Q: The target is a DUF2325 domain-containing protein from Deferribacterales, possibly just one domain of it.

Target sequence: MTVSIVGGLDRLEKDYINAGKTLGVKTKVILKKQTHIADILENSDAIVLLTSNIAHGVASKARNISKQKNVPLFQVHNCSVKSVGGTIEKCLKLFDSGECMGDCINCSQFAKNA

Starting antibody Fv, numbered sequentially along each chain: VH: EVKLLESGPGLVQPSQTLSLTCTVSGFSLNFFGVSWVRQPPGKGLEWIAAIFRNGDKSYNSALKSRLSINRDTSKSQVFLKMNSLQTEDTAIYFCTRQPNSDAFRYWGPGTMVTVSS VL: DIQMTQSPPSLSASLGDKVTITCQASQDIDMDVAWYQQKPGKAPRQLIRYGVPSTLGTPSRFSGSGSGRDFSFSISNVASEDIASYYCLQYDSLFTFGAGTKLEIK

Modelled complex:
């Protein structure tokens, strides 16, 4: 399972990656606008959008990819490592059992089709 | 619960075209793709083709010229075709649920395909 | 294409042994390796993924480790129910299975 983390703090990037590793989840962290962001996001299994520390254009792109390419997207305000780890756990529960939790785009439709 | 079920002809002759169907339930093809993996009798596993949730397709490079994968999302079905069958194509064919970027957790029981005169 | 060199091709163990199976990737694949158990006539069962147990029901005596190119899978306290073939899978770029390891109990 690959989760893209959109936003967050530069100094926590490695900590976000390590939180995913302990859960068996590969993470890709997108802190700023970059080339190929659409390819990274649409090839992810889920997106975690950290709304407290993100450029509006990047956030809008992530939401559009989620809707157009059927990628579940969890929105979360708190960009702490604990909050990101908890959200990655929600991604795993969605994929394993269809349990839809938290503020997620496309999760209800995903769970209904389960 | 996630389920996959392969269906196919069982016995085919060399040079013919193999047609396999994977019927899925417990998930939508809008959110997960399907891969095909085969196993010749007494031999190892070989990934052969995938169709992803966005409709993108990938093939094992050694088999690509003979393979075609397609889907009907409204019927929850994925179709694999393999042209120009040879006896070495005799195998159990499995379909598996294809995440965008993960390994294969959910498998069908497999269907045996025998290529013989 | 990424190749996976799995060894040994077969392994004979006594009950209670610890056994280790290795896979080497032809290039750096980070931790994108899964390990499967397959019993005769059955679909493969995923035991380990990304260095951790696959969800629910993976016995704690199964473990995986490694990153980059060198990967190991271990069974501690081997039981008769572990008689099976074991496969590594890389999923970094498309998908490549190792050739497999047949485990037998002597």
């Amino acid at each position: 399972m690959t989760v893209s983390i959109v936003g967050g703090l530069d100094r926590l990037e490695k900590d976000y990656i390590n939180a995913g590793k302990t859960l068996g989840v590969k993470t890709k962290v997108i802190l700023k606008k970059q080339t190929h962001i659409a390819d990274i996001l649409e090839n992810s299994d889920a997106i975690v959008l950290l709304t407290s520390n993100i450029a509006h254009g990047v956030a809008s792109k992530a939401r559009n990819i989620s809707k157009q390419k059927n990628v579940p997207l969890f929105q979360v305000h708190n960009c702490s490592v604990k909050s990101v780890g908890g959200t990655i756990e929600k991604c795993l529960k969605l994929f394993d059992s269809g349990e839809c939790m938290g503020d997620c785009i496309n999760c209800s439709q995903f769970a209904k089709n389960a | 619960e996630v389920k996959l079920l392969e269906s196919g002809p069982g016995l085919v002759q060399p040079s013919q075209t193999l047609s396999l169907t994977c019927t899925v339930s417990g998930f939508s093809l809008n959110f997960f793709g399907v891969s095909w993996v085969r196993q010749p009798p007494g031999k190892g596993l070989e990934w052969i083709a995938a169709i992803f949730r966005n409709g993108d397709k990938s093939y094992n490079s050694a088999l690509k010229s003979r393979l075609s994968i397609n889907r009907d999302t409204s019927k929850s079905q994925v179709f694999l075709k393999m042209n120009s069958l040879q006896t070495e194509d005799t195998a159990i064919y499995f379909c598996t649920r294809q995440p965008n970027s993960d390994a294969f957790r959910y498998w069908g029981p497999g269907t045996m395909v025998t290529v013989s005169s | 294409d990424i190749q996976m060199t799995q060894s040994p091709p077969s392994l004979s163990a006594s009950l209670g042994d610890k056994v280790t199976i290795t896979c080497q990737a032809s290039q750096d694949i980070d931790m994108d390796v899964a390990w499967y158990q397959q019993k005769p006539g059955k679909a493969p069962r995923q035991l380990i993924r990304y260095g951790v147990p696959s969800t629910l029901g993976t016995p704690s005596r199964f473990s995986g480790s490694g990153s980059g190119r060198d990967f190991s899978f271990s069974i501690s306290n081997v039981a008769s129910e572990d008689i099976a073939s074991y496969y590594c899978l890389q999923y970094d770029s498309l998908f490549t299975f190792g050739a497999g390891t047949k485990l037998e109990i002597k």

A: All structures and outcomes here are computational predictions, and no experiment supports them.

Q: What does heavy-chain p.Ser101Tyr do in CDR-H3?

A: Predicted affinity is much lower. Ser101 hydrogen-bonds to target Thr2 and, through its backbone, to Thr2 and Asp45. With tyrosine, no reliable binding mode emerges, perhaps because the ring needs too much room. The starting design remains the template.

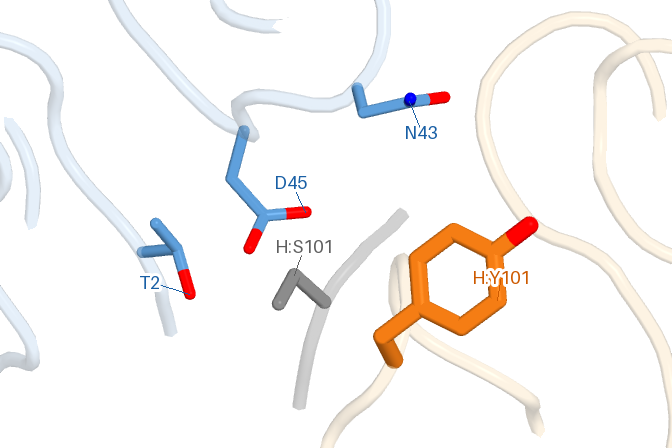
Heavy-chain p.Ser101Tyr is shown with the old side chain in gray, the new one in orange, and target Thr2, Asn43 and Asp45 in blue. These views use one predicted model apiece and draw its polar contacts as dashes; only those that persist from model to model count as bonds in the text.

Q: And heavy-chain p.Phe31Asp, in CDR-H1?

A: The calculation disfavors it. Phe31 rests against target Asn70, Gln109 and Phe110, whereas aspartate touches and hydrogen-bonds to Ser108 instead. That bond apparently cannot repay the loss of the ring's broad contact.

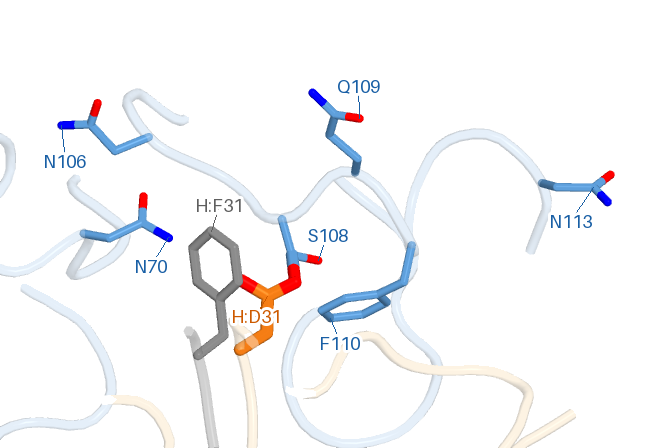
Heavy-chain p.Phe31Asp is shown with target Asn70, Ser108, Gln109 and Phe110.

Q: How does heavy-chain p.Phe27Leu fare in the same loop?

A: Predicted affinity is essentially unchanged. Phe27 makes a backbone-to-backbone hydrogen bond with target Asn113, which leucine only grazes. That bond seems to matter little, and the template keeps phenylalanine.

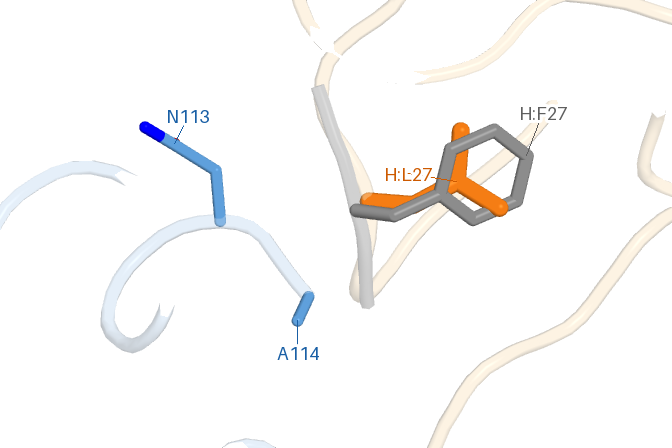
Heavy-chain p.Phe27Leu appears beside target Asn113 and Ala114.

Q: What about heavy-chain p.Asp102Met, in CDR-H3?

A: The calculation has no clear preference, so aspartate stays. Asp102 touches target Met1 and hydrogen-bonds to its backbone. Methionine gives up that bond but contacts Met1, Asp45 and Phe95, while heavy-chain Ser101 gains hydrogen bonds to Asp45 and the Thr2 backbone. The gains and the loss may cancel.

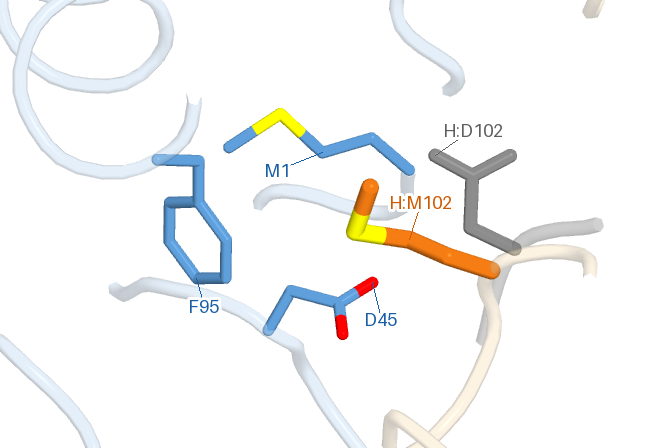
Heavy-chain p.Asp102Met is drawn with target Met1, Asp45 and Phe95.

Q: And heavy-chain p.Asp102Leu?

A: It is strongly disfavored by the calculation. Leucine also loses the bond to target Met1, lies against Met1 and Phe95, and brings the same Ser101 gains. Such similar contacts hardly explain the gap, though branched leucine may fit less easily than flexible methionine.

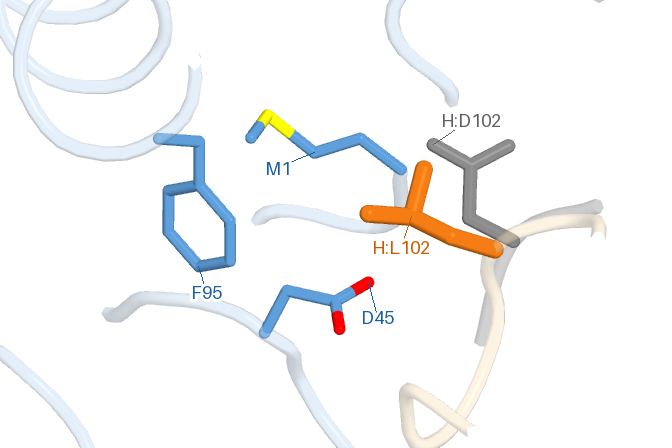
Heavy-chain p.Asp102Leu is drawn with target Met1, Asp45 and Phe95.

Q: What comes of heavy-chain p.Arg105Lys, also in CDR-H3?

A: Predicted affinity is higher, and this variant becomes the template. Both residues form a salt bridge with Asp96 on a target helix. Lysine's more compact charged group may fit better, but the contacts do not reveal why it is preferred.

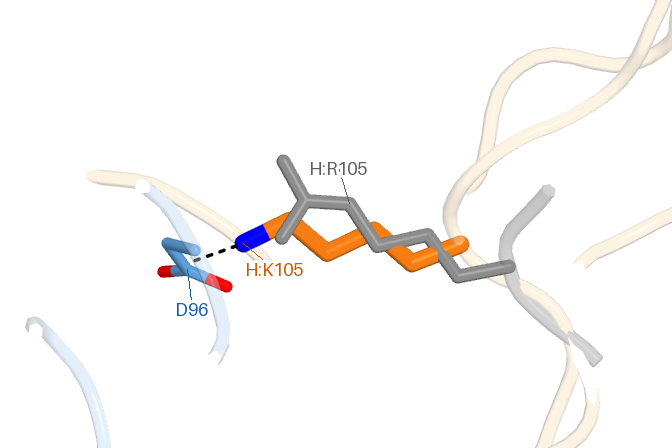
Heavy-chain p.Arg105Lys is shown with target Asp96.

Q: What does light-chain p.Tyr50Lys do in CDR-L2?

A: It makes predicted affinity much lower. Tyr50 lies across target Lys21, Gly24, Val25 and Lys26, and the lysine variant yields no dependable arrangement of the complex. Replacing a flat ring with a positive charge near two target lysines probably sacrifices packing and adds repulsion.

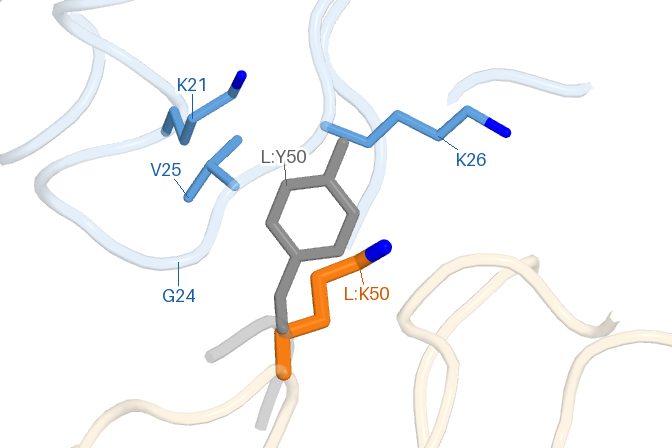
Light-chain p.Tyr50Lys appears with target Lys21, Gly24, Val25 and Lys26.

Q: How about heavy-chain p.Phe52Trp, in CDR-H2?

A: The calculation favors it, and it joins Lys105 in the template. Neither ring makes lasting contact with the target, so direct contacts cannot explain the gain. The larger ring might support the neighboring loops.

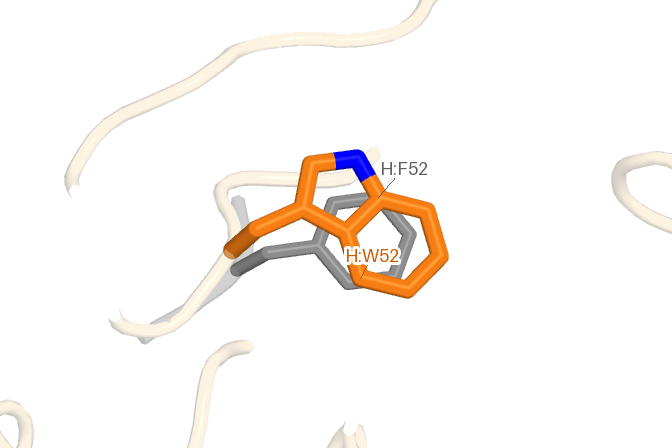
Heavy-chain p.Phe52Trp is shown with no target residue close enough to draw.

Q: What happens with light-chain p.Asp92Lys, in CDR-L3?

A: Predicted affinity stays about level, and the substitution is not kept. Asp92 has no persistent target contact, while lysine brings a like charge near target Lys26. Flexible side chains at the edge of an interface may be able to ease such repulsion.

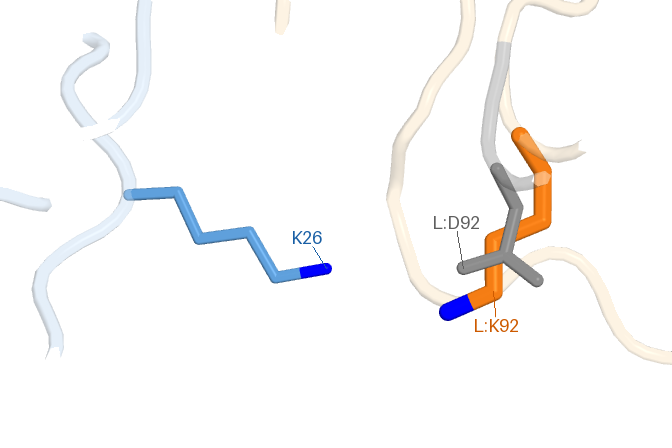
Light-chain p.Asp92Lys is shown near target Lys26.

Q: And heavy-chain p.Phe31Leu?

A: This variant is heavily disfavored by the calculation. In the current template, Phe31 spans target Asn70, Asn106, Gln109 and Phe110, but leucine reaches only the last two. Hydrogen bonds from heavy-chain Arg53 to the target Glu42 backbone and from heavy-chain Tyr106 to target Asp96 also disappear. Together with the aspartate result, this suggests that the ring's breadth matters and that hydrophobicity alone is insufficient.

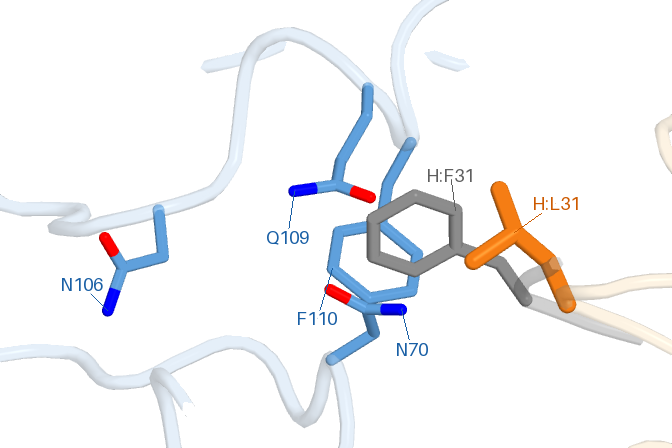
Heavy-chain p.Phe31Leu is drawn with target Asn70, Asn106, Gln109 and Phe110.

Q: What does heavy-chain p.Ser101Leu give?

A: Much lower predicted affinity. Ser101 now hydrogen-bonds to target Thr2 and uses its backbone to bond to Met1 and Asp45, whereas leucine merely brushes Thr2 and Asn43. Heavy-chain Asp102 ends up near the like charge of target Asp45, and heavy-chain Asn30 loses its backbone bond to target Asn70. The added bulk appears to unsettle a close polar fit.

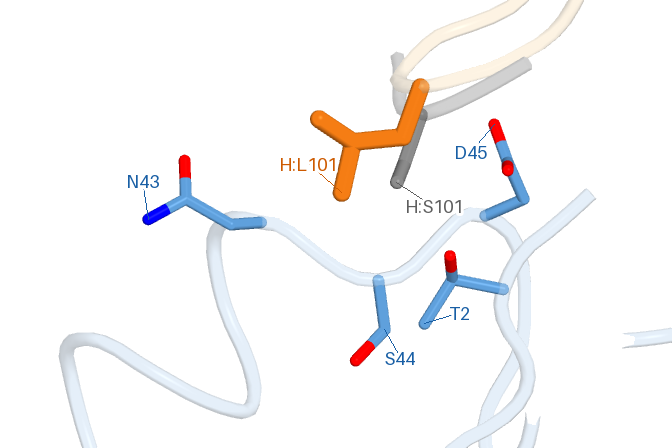
Heavy-chain p.Ser101Leu appears with target Thr2, Asn43, Ser44 and Asp45.

Q: How is heavy-chain p.Asp102Glu judged?

A: It is disfavored by the calculation. Glutamate keeps aspartate's contact and hydrogen bond with target Met1, and heavy-chain Ser101 again gains bonds to Asp45 and the Thr2 backbone. The contacts leave the decline unexplained, and those extra bonds accompany no predicted improvement in any of these Asp102 variants.

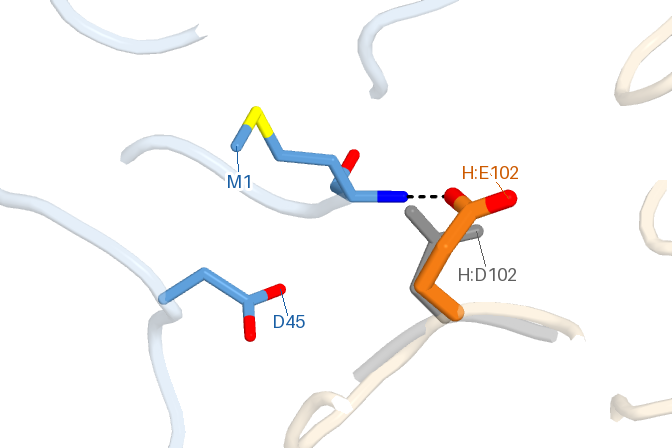
Heavy-chain p.Asp102Glu is shown with target Met1 and Asp45.

Q: What about light-chain p.Arg49Met, in the framework?

A: Predicted affinity is far lower. Arg49 hydrogen-bonds to the backbone of target Gly24, while methionine only skims Met1. Heavy-chain Ser101 loses its backbone bond to Met1, light-chain Asp30 loses its salt bridge with target Lys26, and heavy-chain Asp102 approaches target Asp45. New heavy-chain contacts, from Phe31 to target Pro72 and from Ser101 to Asp45, evidently do not compensate.

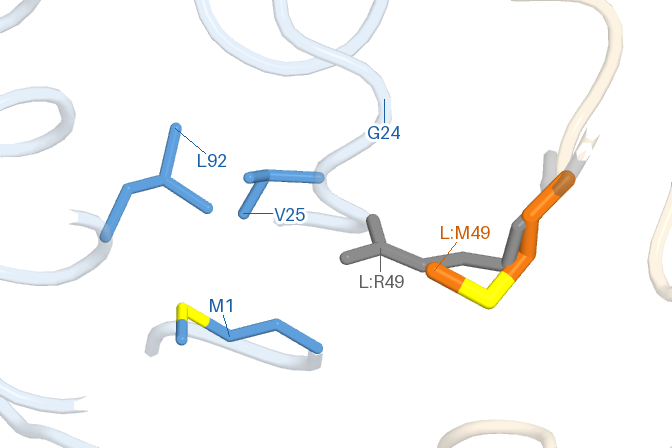
Light-chain p.Arg49Met is drawn with target Met1, Gly24, Val25 and Leu92.

Q: And light-chain p.Arg49Tyr?

A: The calculation strongly disfavors it too. Tyrosine sits against target Gly24 without arginine's hydrogen bond. On the heavy chain, Asn30, Phe31 and Ser101 lose their respective links to target Asn70, Asn106 and Met1, and Asp102 again nears Asp45. Both replacements suggest that Arg49 helps position the whole interface.

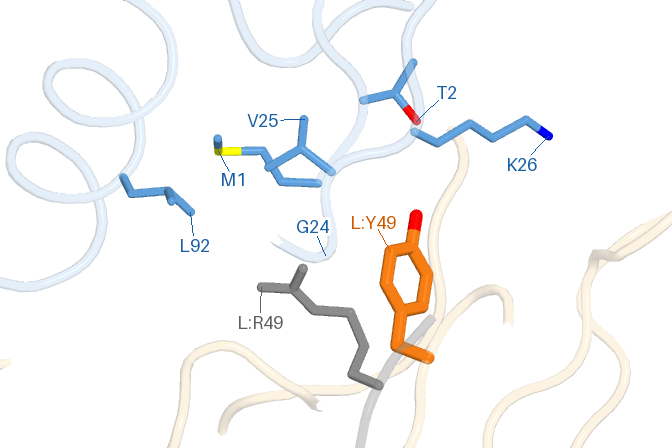
Light-chain p.Arg49Tyr appears with target Met1, Gly24, Val25 and Lys26.

Q: What does heavy-chain p.Ser101Tyr do in the current template?

A: Predicted affinity is again much lower. Tyrosine retains the backbone bond to target Met1 and both touches and hydrogen-bonds to Asn43, but serine's bonds to Thr2 and Asp45 are gone. So are the bonds from heavy-chain Asn30 to target Asn70 and from heavy-chain Tyr106 to target Asp96. A hydroxyl on so large a side chain seems a poor stand-in for serine's.

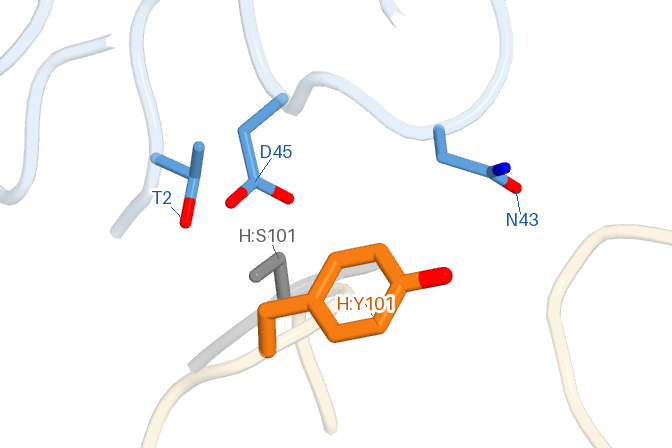
Heavy-chain p.Ser101Tyr is shown in the updated template with target Thr2, Asn43 and Asp45.

Q: How does heavy-chain p.Phe32Ala fare in CDR-H1?

A: It is disfavored by the calculation. Phe32 nestles against target Phe95 and Phe110, while alanine keeps no stable target contact. Its methyl group is probably too short to cover this hydrophobic patch.

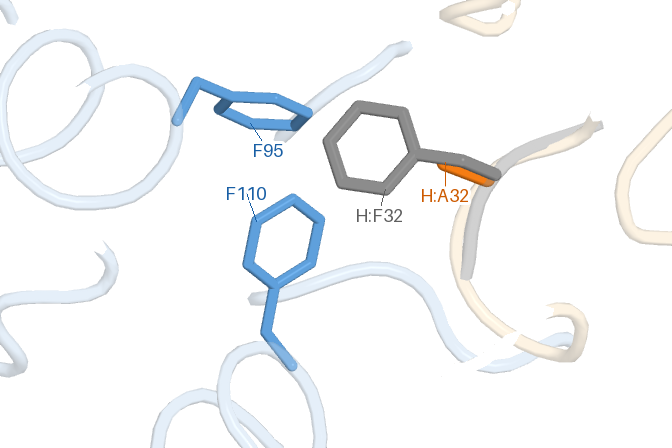
Heavy-chain p.Phe32Ala is drawn with target Phe95 and Phe110.

Q: And heavy-chain p.Phe32Leu?

A: Predicted affinity is higher, and this becomes the template. Leucine preserves the contacts with both target Phe95 and Phe110. The patch seems to need nonpolar bulk without requiring a ring, and leucine may fit more comfortably, although the shared contacts do not establish that.

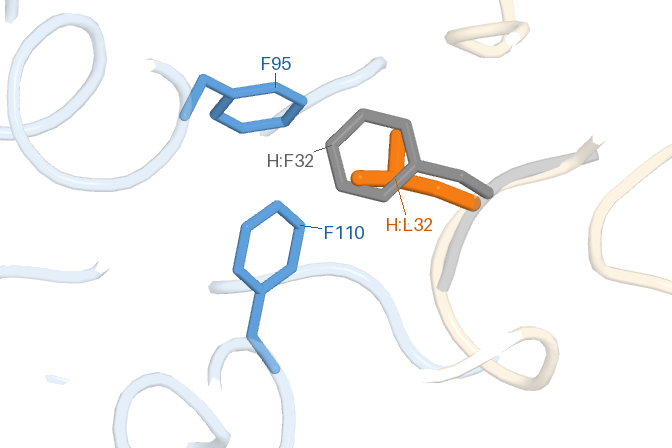
Heavy-chain p.Phe32Leu is drawn with target Phe95 and Phe110.

Q: Which design is best overall?

A: The one carrying heavy-chain p.Phe32Leu/p.Phe52Trp/p.Arg105Lys. Its predicted affinity is much higher than the starting design's, and its interface is modelled with confidence.

Final sequence: VH: EVKLLESGPGLVQPSQTLSLTCTVSGFSLNFLGVSWVRQPPGKGLEWIAAIWRNGDKSYNSALKSRLSINRDTSKSQVFLKMNSLQTEDTAIYFCTRQPNSDAFKYWGPGTMVTVSS VL: DIQMTQSPPSLSASLGDKVTITCQASQDIDMDVAWYQQKPGKAPRQLIRYGVPSTLGTPSRFSGSGSGRDFSFSISNVASEDIASYYCLQYDSLFTFGAGTKLEIK

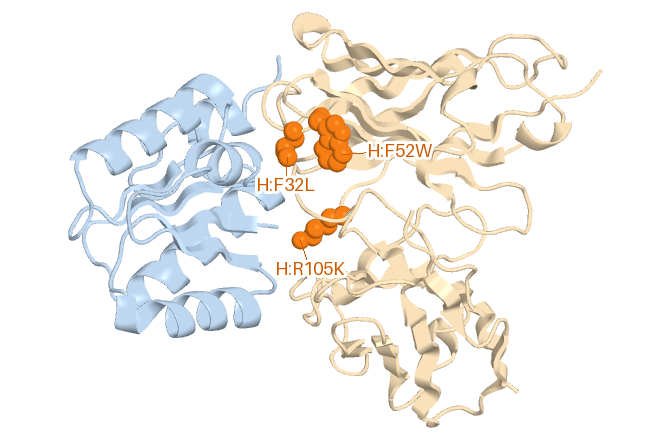
The whole final complex shows the target in pale blue and the binder in pale orange, with side chains that differ from the start as orange spheres.

Q: What does this target want from a binder?

A: On the heavy chain, the predictions favor a broad aromatic ring at 31 against target Asn70, Asn106, Gln109 and Phe110, and a medium-sized hydrophobe, leucine, at 32 against Phe95 and Phe110. They favor small, polar serine at 101 beside target Met1, Thr2 and Asp45, aspartate or methionine at 102, and lysine at 105 opposite Asp96. Tryptophan at 52 is also preferred, apparently for an indirect reason.

On the light chain, they favor Arg49 bonding to the target Gly24 backbone and Tyr50 covering Lys21 and Gly24 through Lys26. Light-chain Asp30 and Asp32 form salt bridges with target Lys26, though neither is varied here.

They argue against shrinking heavy-chain Phe31, cutting heavy-chain 32 down to alanine, enlarging heavy-chain Ser101, and placing leucine or glutamate at heavy-chain 102. They also disfavor losing light-chain Arg49 or putting lysine at light-chain 50, beside the target's own lysines.